# Fitting a nanobody to a helix and loop on an AraC-family regulator

A protein surface that mixes charged and greasy side chains poses an awkward problem. A binder has to cover the hydrophobic groups without stranding nearby charges and backbone groups, which lose their water as the surfaces meet. The target here, an AraC-family transcriptional regulator from Actinomycetes (possibly just one domain of it), offered such a surface to a nanobody.

Target sequence: MWRQETGITPHQWLLTARINHARELLEVTDLGIEQIAAQSGLGTSTNLRARFRDTLGTTPSAYRRTFQETTMAGPQTRQK

Starting nanobody: QVQLVESGGGLVQPGGSLRLSCAASGSTSSISAMGWYRQAPGEQRESVASMFSDGRTYYADSVKGRFTISRDNAKNTVALQMNSLKPEDTAVYYCHALQKRGILRSKYWGQGTQVTVSS

The two are predicted to dock like this:
């Protein structure tokens, strides 16, 4: 049974879950943006970009790049 | 801080099998994903397989149907069952973990374990 009191509808809850999964795929896989949109249930890269803009203020590609740069403060993982 | 320790690498003939294991220790609360990357000489590290806390899995196309990621019998441990191994699977395999604590997102890496597939 879904509760509407907090302003989160079943649709909004599902959308949030899909965005959270897309973030994880960006963080831990090499999947391209279109594949991530499909696998996270957001359908297209256009919709994925819109959701990232609306919820995170960035693009999926910029998000991945920033995450990799930010998390490199630990072990040196970008050595060539 | 999270420490990851891999085990199970080795030398195997084409068509053979290996099972990798990775155990997380330290401040392991809120690990939301664990999995494996690999890096062959002269190549960039590539994602192989990941297990998310909700049970979803990811596999690279090159390993689908041959590799299976699973949770081991211990908490915060994942295993990678590698079947039908090919020479192109030769690489150092690194365990990784994603930890989410509030707004913080941290990625940890193990030291790597060598897998060599050769006749």
């Amino acid at each position: 049974m879904w509760r509407q009191e907090t302003g989160i509808t079943p649709h909004q809850w599902l959308l949030t879950a899909r965005i959270n999964h897309a973030r994880e795929l960006l963080e831990v896989t090499d999947l391209g943006i279109e594949q991530i949109a499909a696998q996270s249930g957001l359908g297209t890269s256009t919709n994925l970009r819109a959701r990232f803009r609306d919820t995170l203020g960035t693009t999926p590609s910029a998000y991945r790049r920033t995450f990799q740069e930010t998390t490199m403060a630990g072990p040196q993982t970008r050595q060539k | 801080q999270v420490q990851l320790v891999e085990s199970g690498g080795g030398l195997v003939q084409p068509g053979g099998s290996l099972r990798l294991s990775c155990a997380a220790s330290g401040s392991t609360s809120s690990i939301s994903a664990m999995g494996w990357y690999r890096q062959a000489p002269g190549e960039q590290r590539e994602s192989v397989a990941s297990m998310f806390s909700d049970g979803r899995t990811y596999y690279a196309d090159s390993v689908k149907g041959r590799f299976t990621i699973s949770r081991d019998n211990a908490k915060n441990t994942v295993a990678l069952q590698m079947n039908s191994l090919k020479p192109e699977d030769t690489a150092v395999y690194y365990c990784h973990a994603l930890q989410k604590r509030g707004i913080l997102r941290s990625k940890y890496w193990g030291q790597g374990t060598q897998v060599t597939v050769s006749s």

All structures, and all gains and losses in binding, were estimated by computation and not measured. Residues are numbered sequentially along each chain, without an antibody numbering scheme.

The site centered on a target helix carrying H21, R23, E24, L25, E27 and V28, followed by the loop T29, D30 and L31, with F67 and T71 nearby. The nanobody's CDR2 lay against the helix and loop, its CDR3 reached from the helix to F67 and T71, and its framework residues Y37 and S47 hydrogen-bonded to the backbone of V28.

Every mutation was made in the nanobody. Each design was built on and compared with the template, meaning the best design up to that point.

## Design 1: H96V and K107Q

Together, H96V and K107Q were predicted to weaken binding greatly. In the template's CDR3, H96 rested on the target's V28, while K107 lay against F67 and T71 and hydrogen-bonded to the backbone of E27. The mutant could not be placed reliably on the target, so neither mutation could be singled out.

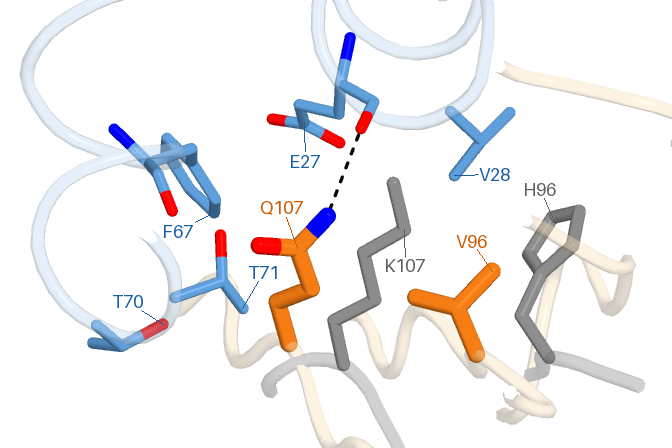
H96V and K107Q near the target's E27, V28, F67 and T71, with old side chains in gray, new ones in orange and target residues in blue. These views use one predicted model apiece and draw its polar contacts as dashes; only those that persist from model to model count as bonds in the text.

## Design 2: R105Q and S106A

With R105Q and S106A, predicted binding was sharply reduced. R105 in CDR3 had formed a salt bridge with the target's E27 and touched F67, although it also sat near the like charge of R23. Its neighbor S106 only grazed T71. No dependable complex emerged, perhaps because glutamine gave up the salt bridge without offering a substitute.

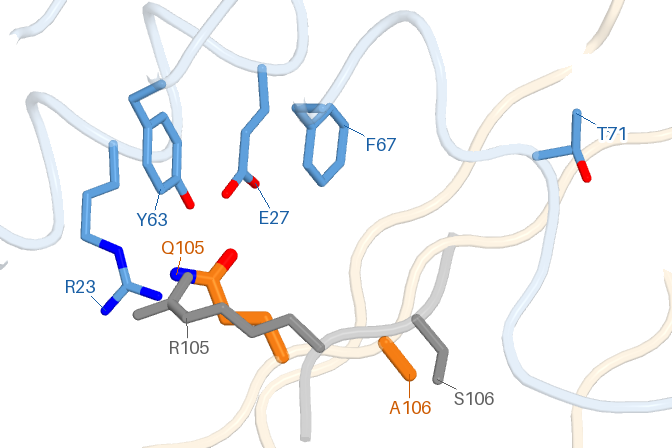
R105Q and S106A beside the target's R23, E27, F67 and T71.

## Design 3: S106D and K107E

The pair S106D and K107E was predicted to impair binding, and the nanobody's position became uncertain. Glutamate cannot donate the hydrogen bond that K107 gave to the backbone of the target's E27. Adding acids near an acidic stretch of helix may also have caused repulsion.

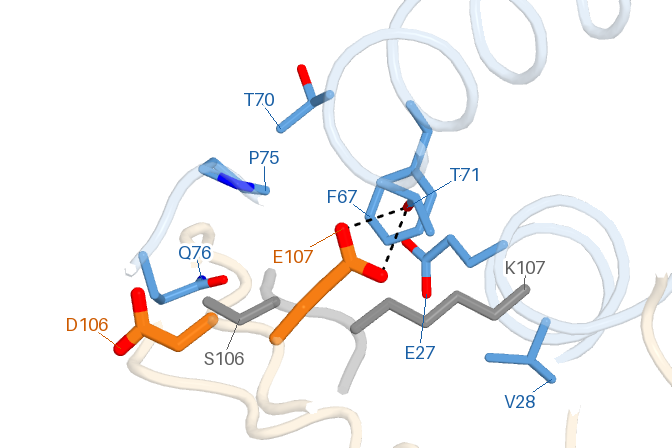
S106D and K107E with the target's E27, V28, F67 and T71.

## Design 4: Y58W and H96Y

Predicted binding fell with Y58W and H96Y. In CDR2, Y58 had covered the target's T29 and L31, while H96 met V28. Both replacements were larger and may have crowded the interface, but the modelled complex was too uncertain to show this.

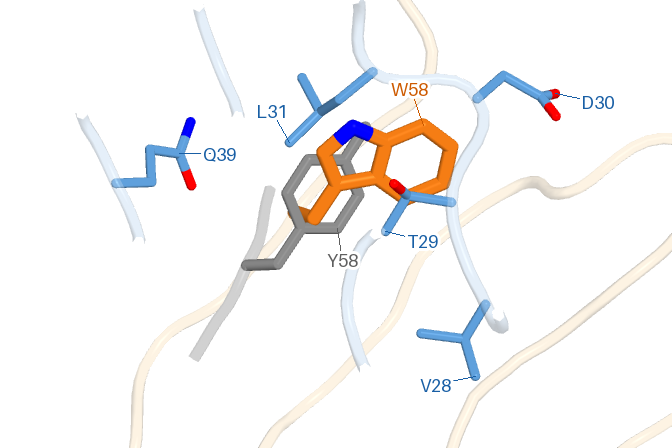
Y58W next to the target's T29, D30 and L31.

## Design 5: H96M

On its own, H96M was predicted to weaken binding. Methionine touched the target's V28 just as histidine had, so the contacts did not explain the loss.

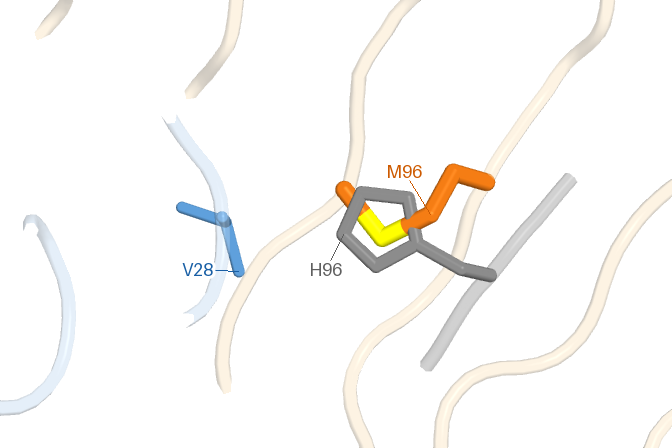
H96M against the target's V28.

## Design 6: R105Y

R105Y was predicted to strengthen binding, and this design became the template. Tyrosine gave up arginine's salt bridge to the target's E27 and its contact with F67. Instead, it lay across R23, E24 and E27 and hydrogen-bonded to E24.

Elsewhere in the nanobody, the I103 backbone gained a hydrogen bond to R23, L98 reached E24 and W109 reached T71, while K100 lost its salt bridge to E24. A neutral ring probably suited this patch because it could cover the carbon stems of charged side chains and offer a hydroxyl without repelling R23.

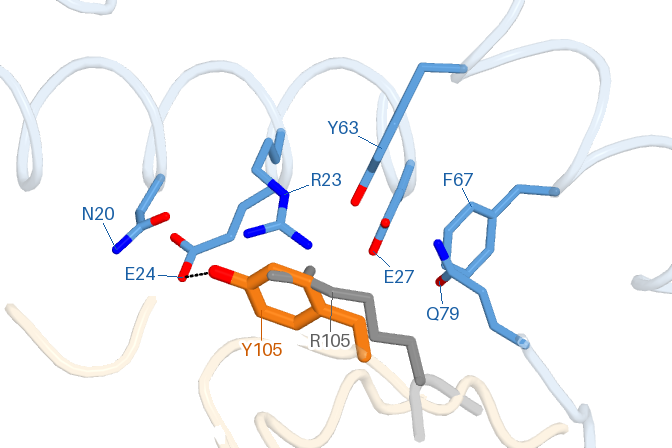
R105Y among the target's R23, E24, E27 and F67.

## Design 7: H96W

Predicted binding was reduced by H96W. Tryptophan still met the target's V28, but the nanobody's L98 lost contact with E27, and its K107 with F67. Like methionine, tryptophan preserved the V28 contact without matching histidine, which suggested that the exact fit mattered more than hydrophobicity.

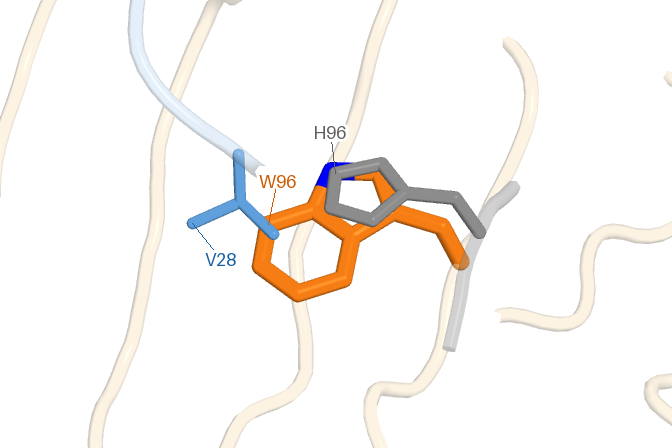
H96W against the target's V28.

## Design 8: D54W and K107Y

Combining D54W with K107Y was predicted to improve binding, and both were carried forward. D54 in CDR2 had made no lasting contact, whereas tryptophan covered the target's H21 and L25 and hydrogen-bonded to E24. At position 107, tyrosine exchanged hydrogen bonds to the backbones of E27 and T77 for contact with V28 and T71, while keeping F67.

The nanobody's F52 and R56 both left H21, gaining T29 and Q39 respectively. Both new rings plausibly helped by burying nonpolar surface, though this design could not divide the credit.

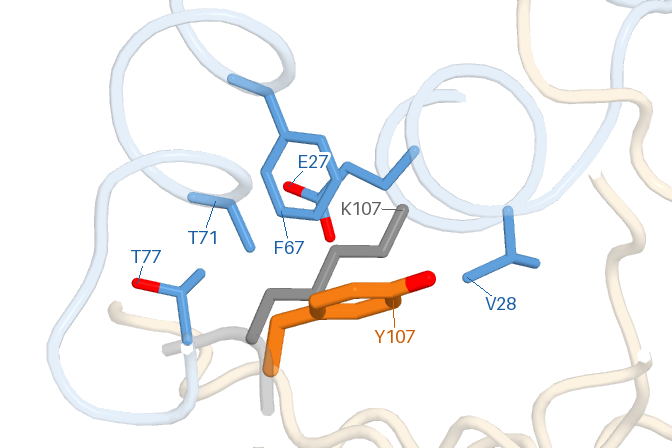
K107Y with the target's E27, V28, F67 and T71.

## Design 9: F52V and Y58L

F52V with Y58L was predicted to impair binding severely. The template's F52 spanned the target's E24, L25, V28 and T29, and Y58 covered T29 and L31 while hydrogen-bonding to the backbone of D30. The mutant had no trustworthy placement. Smaller aliphatic side chains probably could not cover the same ground, and leucine had no hydroxyl for D30.

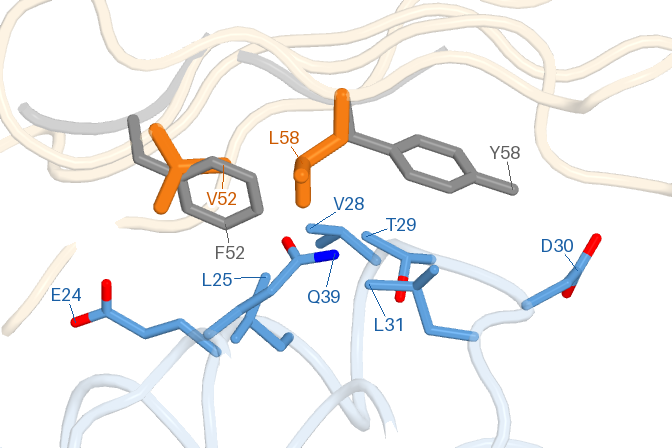
F52V and Y58L laid onto the template's pose, near the target's L25, V28, T29 and L31.

## Design 10: L104N and Y105L

A large drop in predicted binding followed L104N and Y105L. Position 104 in CDR3 lost its faint contact with the target's R23. L105 met F67 in place of R23, E24 and E27, and could not hydrogen-bond to E24.

The nanobody shifted, bringing its Y37 and R45 to M72, but the I103 backbone bond to R23 and the W109 contact with T71 disappeared. Losing the tyrosine seemed the likelier cause, although it was not tested alone.

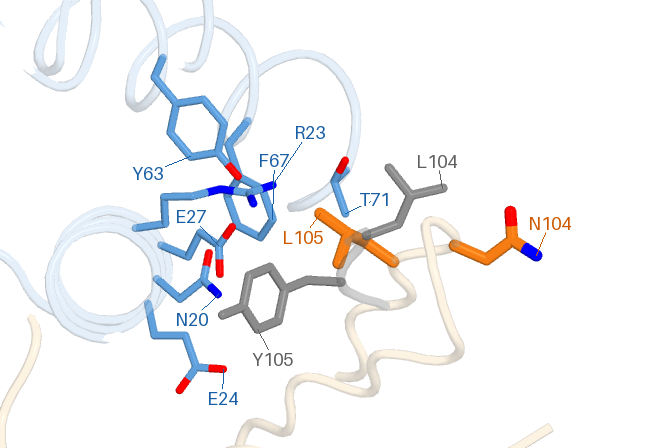
L104N and Y105L near the target's R23, E24, E27 and F67.

## Design 11: W54S

W54S was predicted to weaken binding substantially. Serine kept a hydrogen bond to the target's E24 but no longer covered H21 and L25. The nanobody moved, returning its F52 and R56 to H21 and breaking the bond between its S47 and the V28 backbone. A hydrogen bond alone was apparently not enough at position 54.

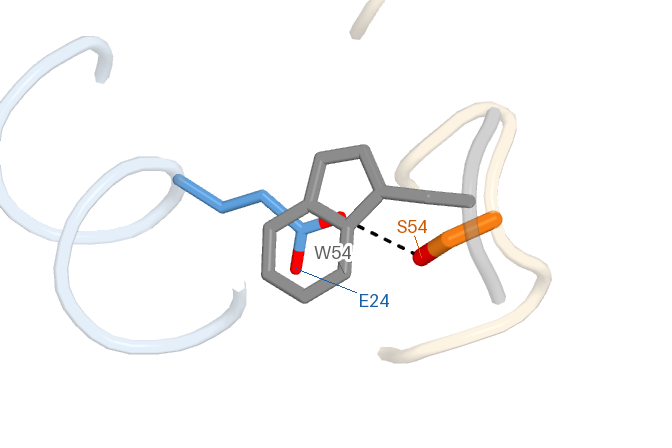
W54S and the target's E24, with the old binder laid onto the new pose.

## Design 12: S32G and R56E

With S32G and R56E, predicted binding was much reduced, and no convincing complex was found. S32 in CDR1 had only brushed the target's E24, while R56 lay against Q39 and hydrogen-bonded to its backbone. Glutamate could not donate that bond, and glycine may have loosened CDR1, but their effects could not be separated.

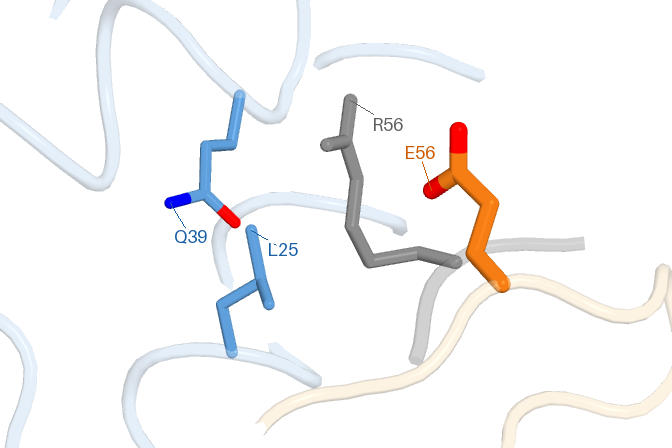
R56E laid onto the template's pose, beside the target's L25 and Q39.

## Design 13: F52L

The single mutation F52L was predicted to impair binding strongly. Leucine kept the target's L25 but lost E24, V28 and T29. As the nanobody repositioned, its S53 picked up hydrogen bonding to E24, while W54 lost both its bond to E24 and its contact with L25. The broad phenylalanine ring therefore seemed to hold its neighbors in place as well as making contacts of its own.

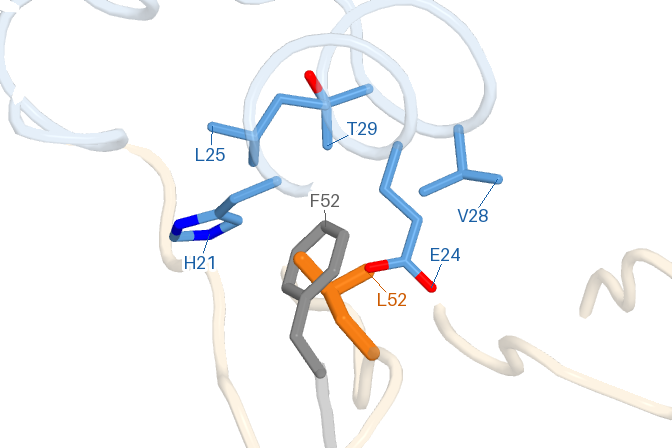
F52L against the target's E24, L25, V28 and T29.

## Design 14: S32N

Predicted binding dropped steeply with S32N, and the binding mode could no longer be defined. Serine's marginal contact with the target's E24 did not account for so large an effect. The position may have helped to shape the nanobody's loops.

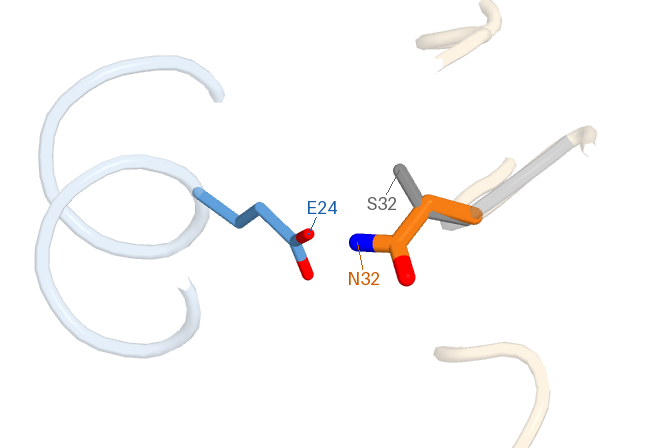
S32N laid onto the template's pose, near the target's E24.

## Design 15: W54N

W54N was predicted to weaken binding greatly, leaving no reliable model of the complex. Asparagine could in principle donate a hydrogen bond to the target's E24. Like serine, however, it probably lacked the surface to cover H21 and L25.

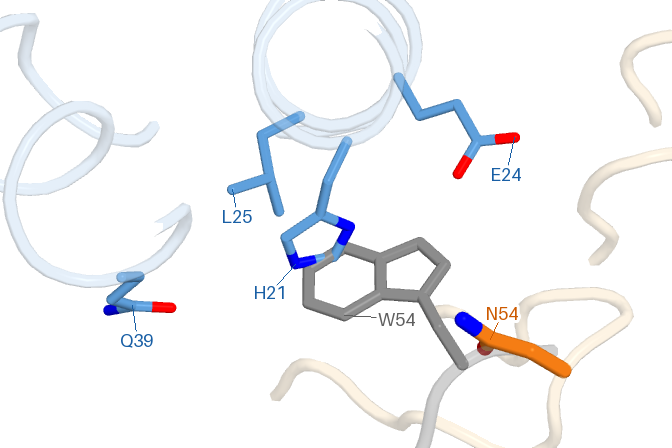
W54N with the target's H21, E24 and L25.

## Design 16: A33E

For A33E, predicted binding was far lower, and the nanobody found no clear position. A33 in CDR1 had sat just within reach of the target's V28. Glutamate would have put extra bulk and a charge beside that hydrophobic residue, and possibly near E24 as well.

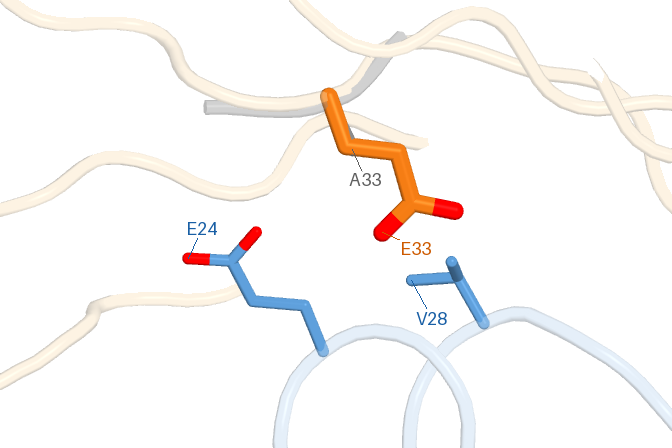
A33E laid onto the template's pose, near the target's E24 and V28.

## Design 17: W54F

W54F was predicted to impair binding heavily. Phenylalanine made no persistent contact with the target, and the nanobody slid, losing the S47 bond to the V28 backbone and the F52 contact with T29.

Serine had supplied a hydrogen bond without a ring, and phenylalanine supplied a ring without a donor. The inference was that position 54 needed both features of tryptophan: a large face for H21 and L25, and an NH for E24.

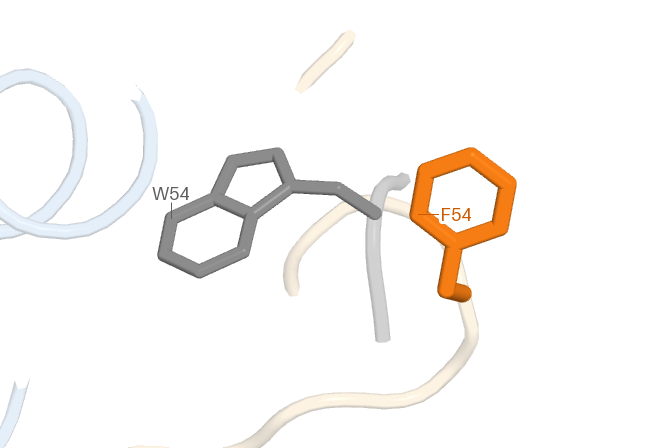
W54F with the old binder laid onto the new pose, and no target residue close enough to be drawn.

## Design 18: R56F and I103Q

R56F together with I103Q was predicted to strengthen binding, making this design the template. Phenylalanine gave up arginine's hydrogen bond to the backbone of the target's Q39, but stayed against that residue and added L25 and L31. Q103 kept the bond to R23, which used the nanobody's backbone and so needed no particular side chain. The framework's W109 also gained contact with P75.

Covering the target's leucines was the more visible explanation, but neither mutation was isolated.

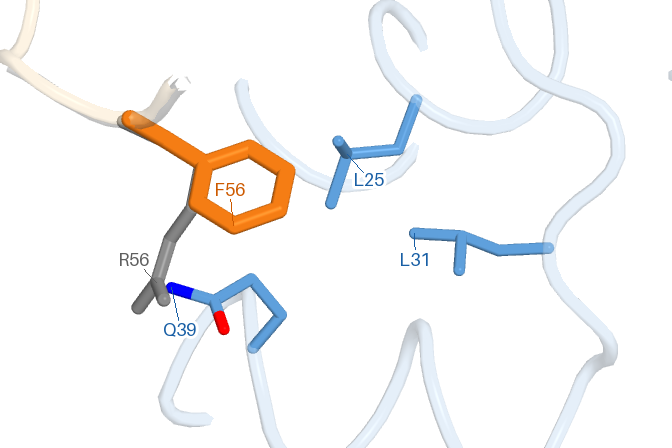
R56F among the target's L25, L31 and Q39.

## Design 19: Y58T and L98Y

With Y58T and L98Y, predicted binding was greatly reduced. T58 kept the target's L31, touched L25 and hydrogen-bonded to Q39, but lost T29 and the bond to the D30 backbone. In CDR3, Y98 kept E27 and V28 and added a hydrogen bond to E27, while losing E24.

The nanobody shifted, and its K100 gained a salt bridge to E27, but F52 left T29 and W54 left L25. The new polar contacts apparently did not repay the disturbed fit.

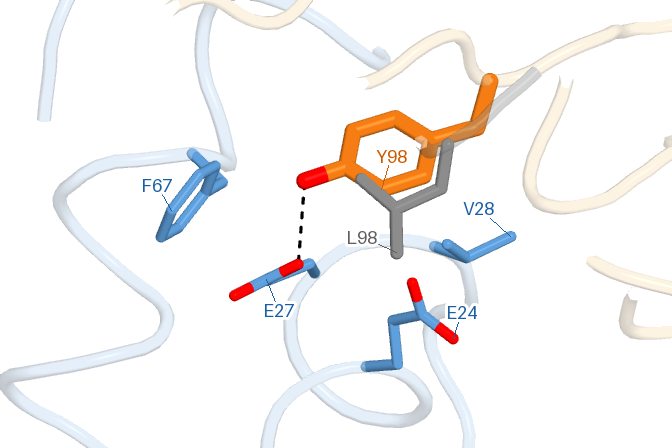
L98Y beside the target's E24, E27, V28 and F67.

## The final design

Design 18 was the best overall, carrying D54W, R56F, I103Q, R105Y and K107Y. Its predicted binding was greatly improved over the starting nanobody, and its interface was modelled with confidence.

Final nanobody: QVQLVESGGGLVQPGGSLRLSCAASGSTSSISAMGWYRQAPGEQRESVASMFSWGFTYYADSVKGRFTISRDNAKNTVALQMNSLKPEDTAVYYCHALQKRGQLYSYYWGQGTQVTVSS

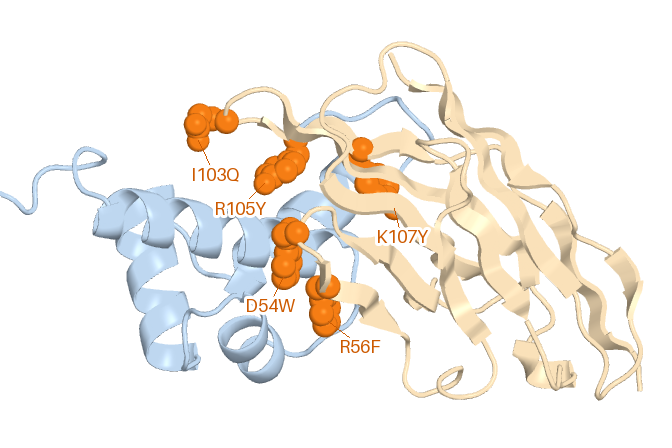
The whole final complex, with the target in pale blue, the nanobody in pale orange and the side chains that differ from the start as orange spheres.

## What this target wants from a binder

The predictions favored broad aromatic coverage of the target's helix and loop, with hydrogen bonds supplied by some of the same side chains. In CDR2, that meant F52 across E24, L25, V28 and T29, and W54 over H21 and L25 with its bond to E24. Single mutations supported both choices. F56 against L25, L31 and Q39, and Y58 along T29 to L31, fitted the pattern but were tested only in pairs.

In CDR3, the predictions favored a neutral ring with a hydroxyl at position 105, lying over the target's R23 and bonding to E24. Histidine was preferred at position 96, against V28. The best design also had L98 over E24, E27 and V28, and Y107 against V28, F67, T71 and M72. From the framework, S47 held the target's V28 to D30 segment, while R45 and W109 met the region from M72 onward.

The predictions argued against smaller side chains at positions 52 and 54, and against enlarging S32 or putting an acid at position 33. Paired mutations also cast doubt on acids at positions 56, 106 and 107, and on replacing Y58. Bulk alone was not rewarded, as H96W showed, and salt bridges were dispensable. The favored side chains were those whose shape and hydrogen-bonding groups both matched the patch beneath them.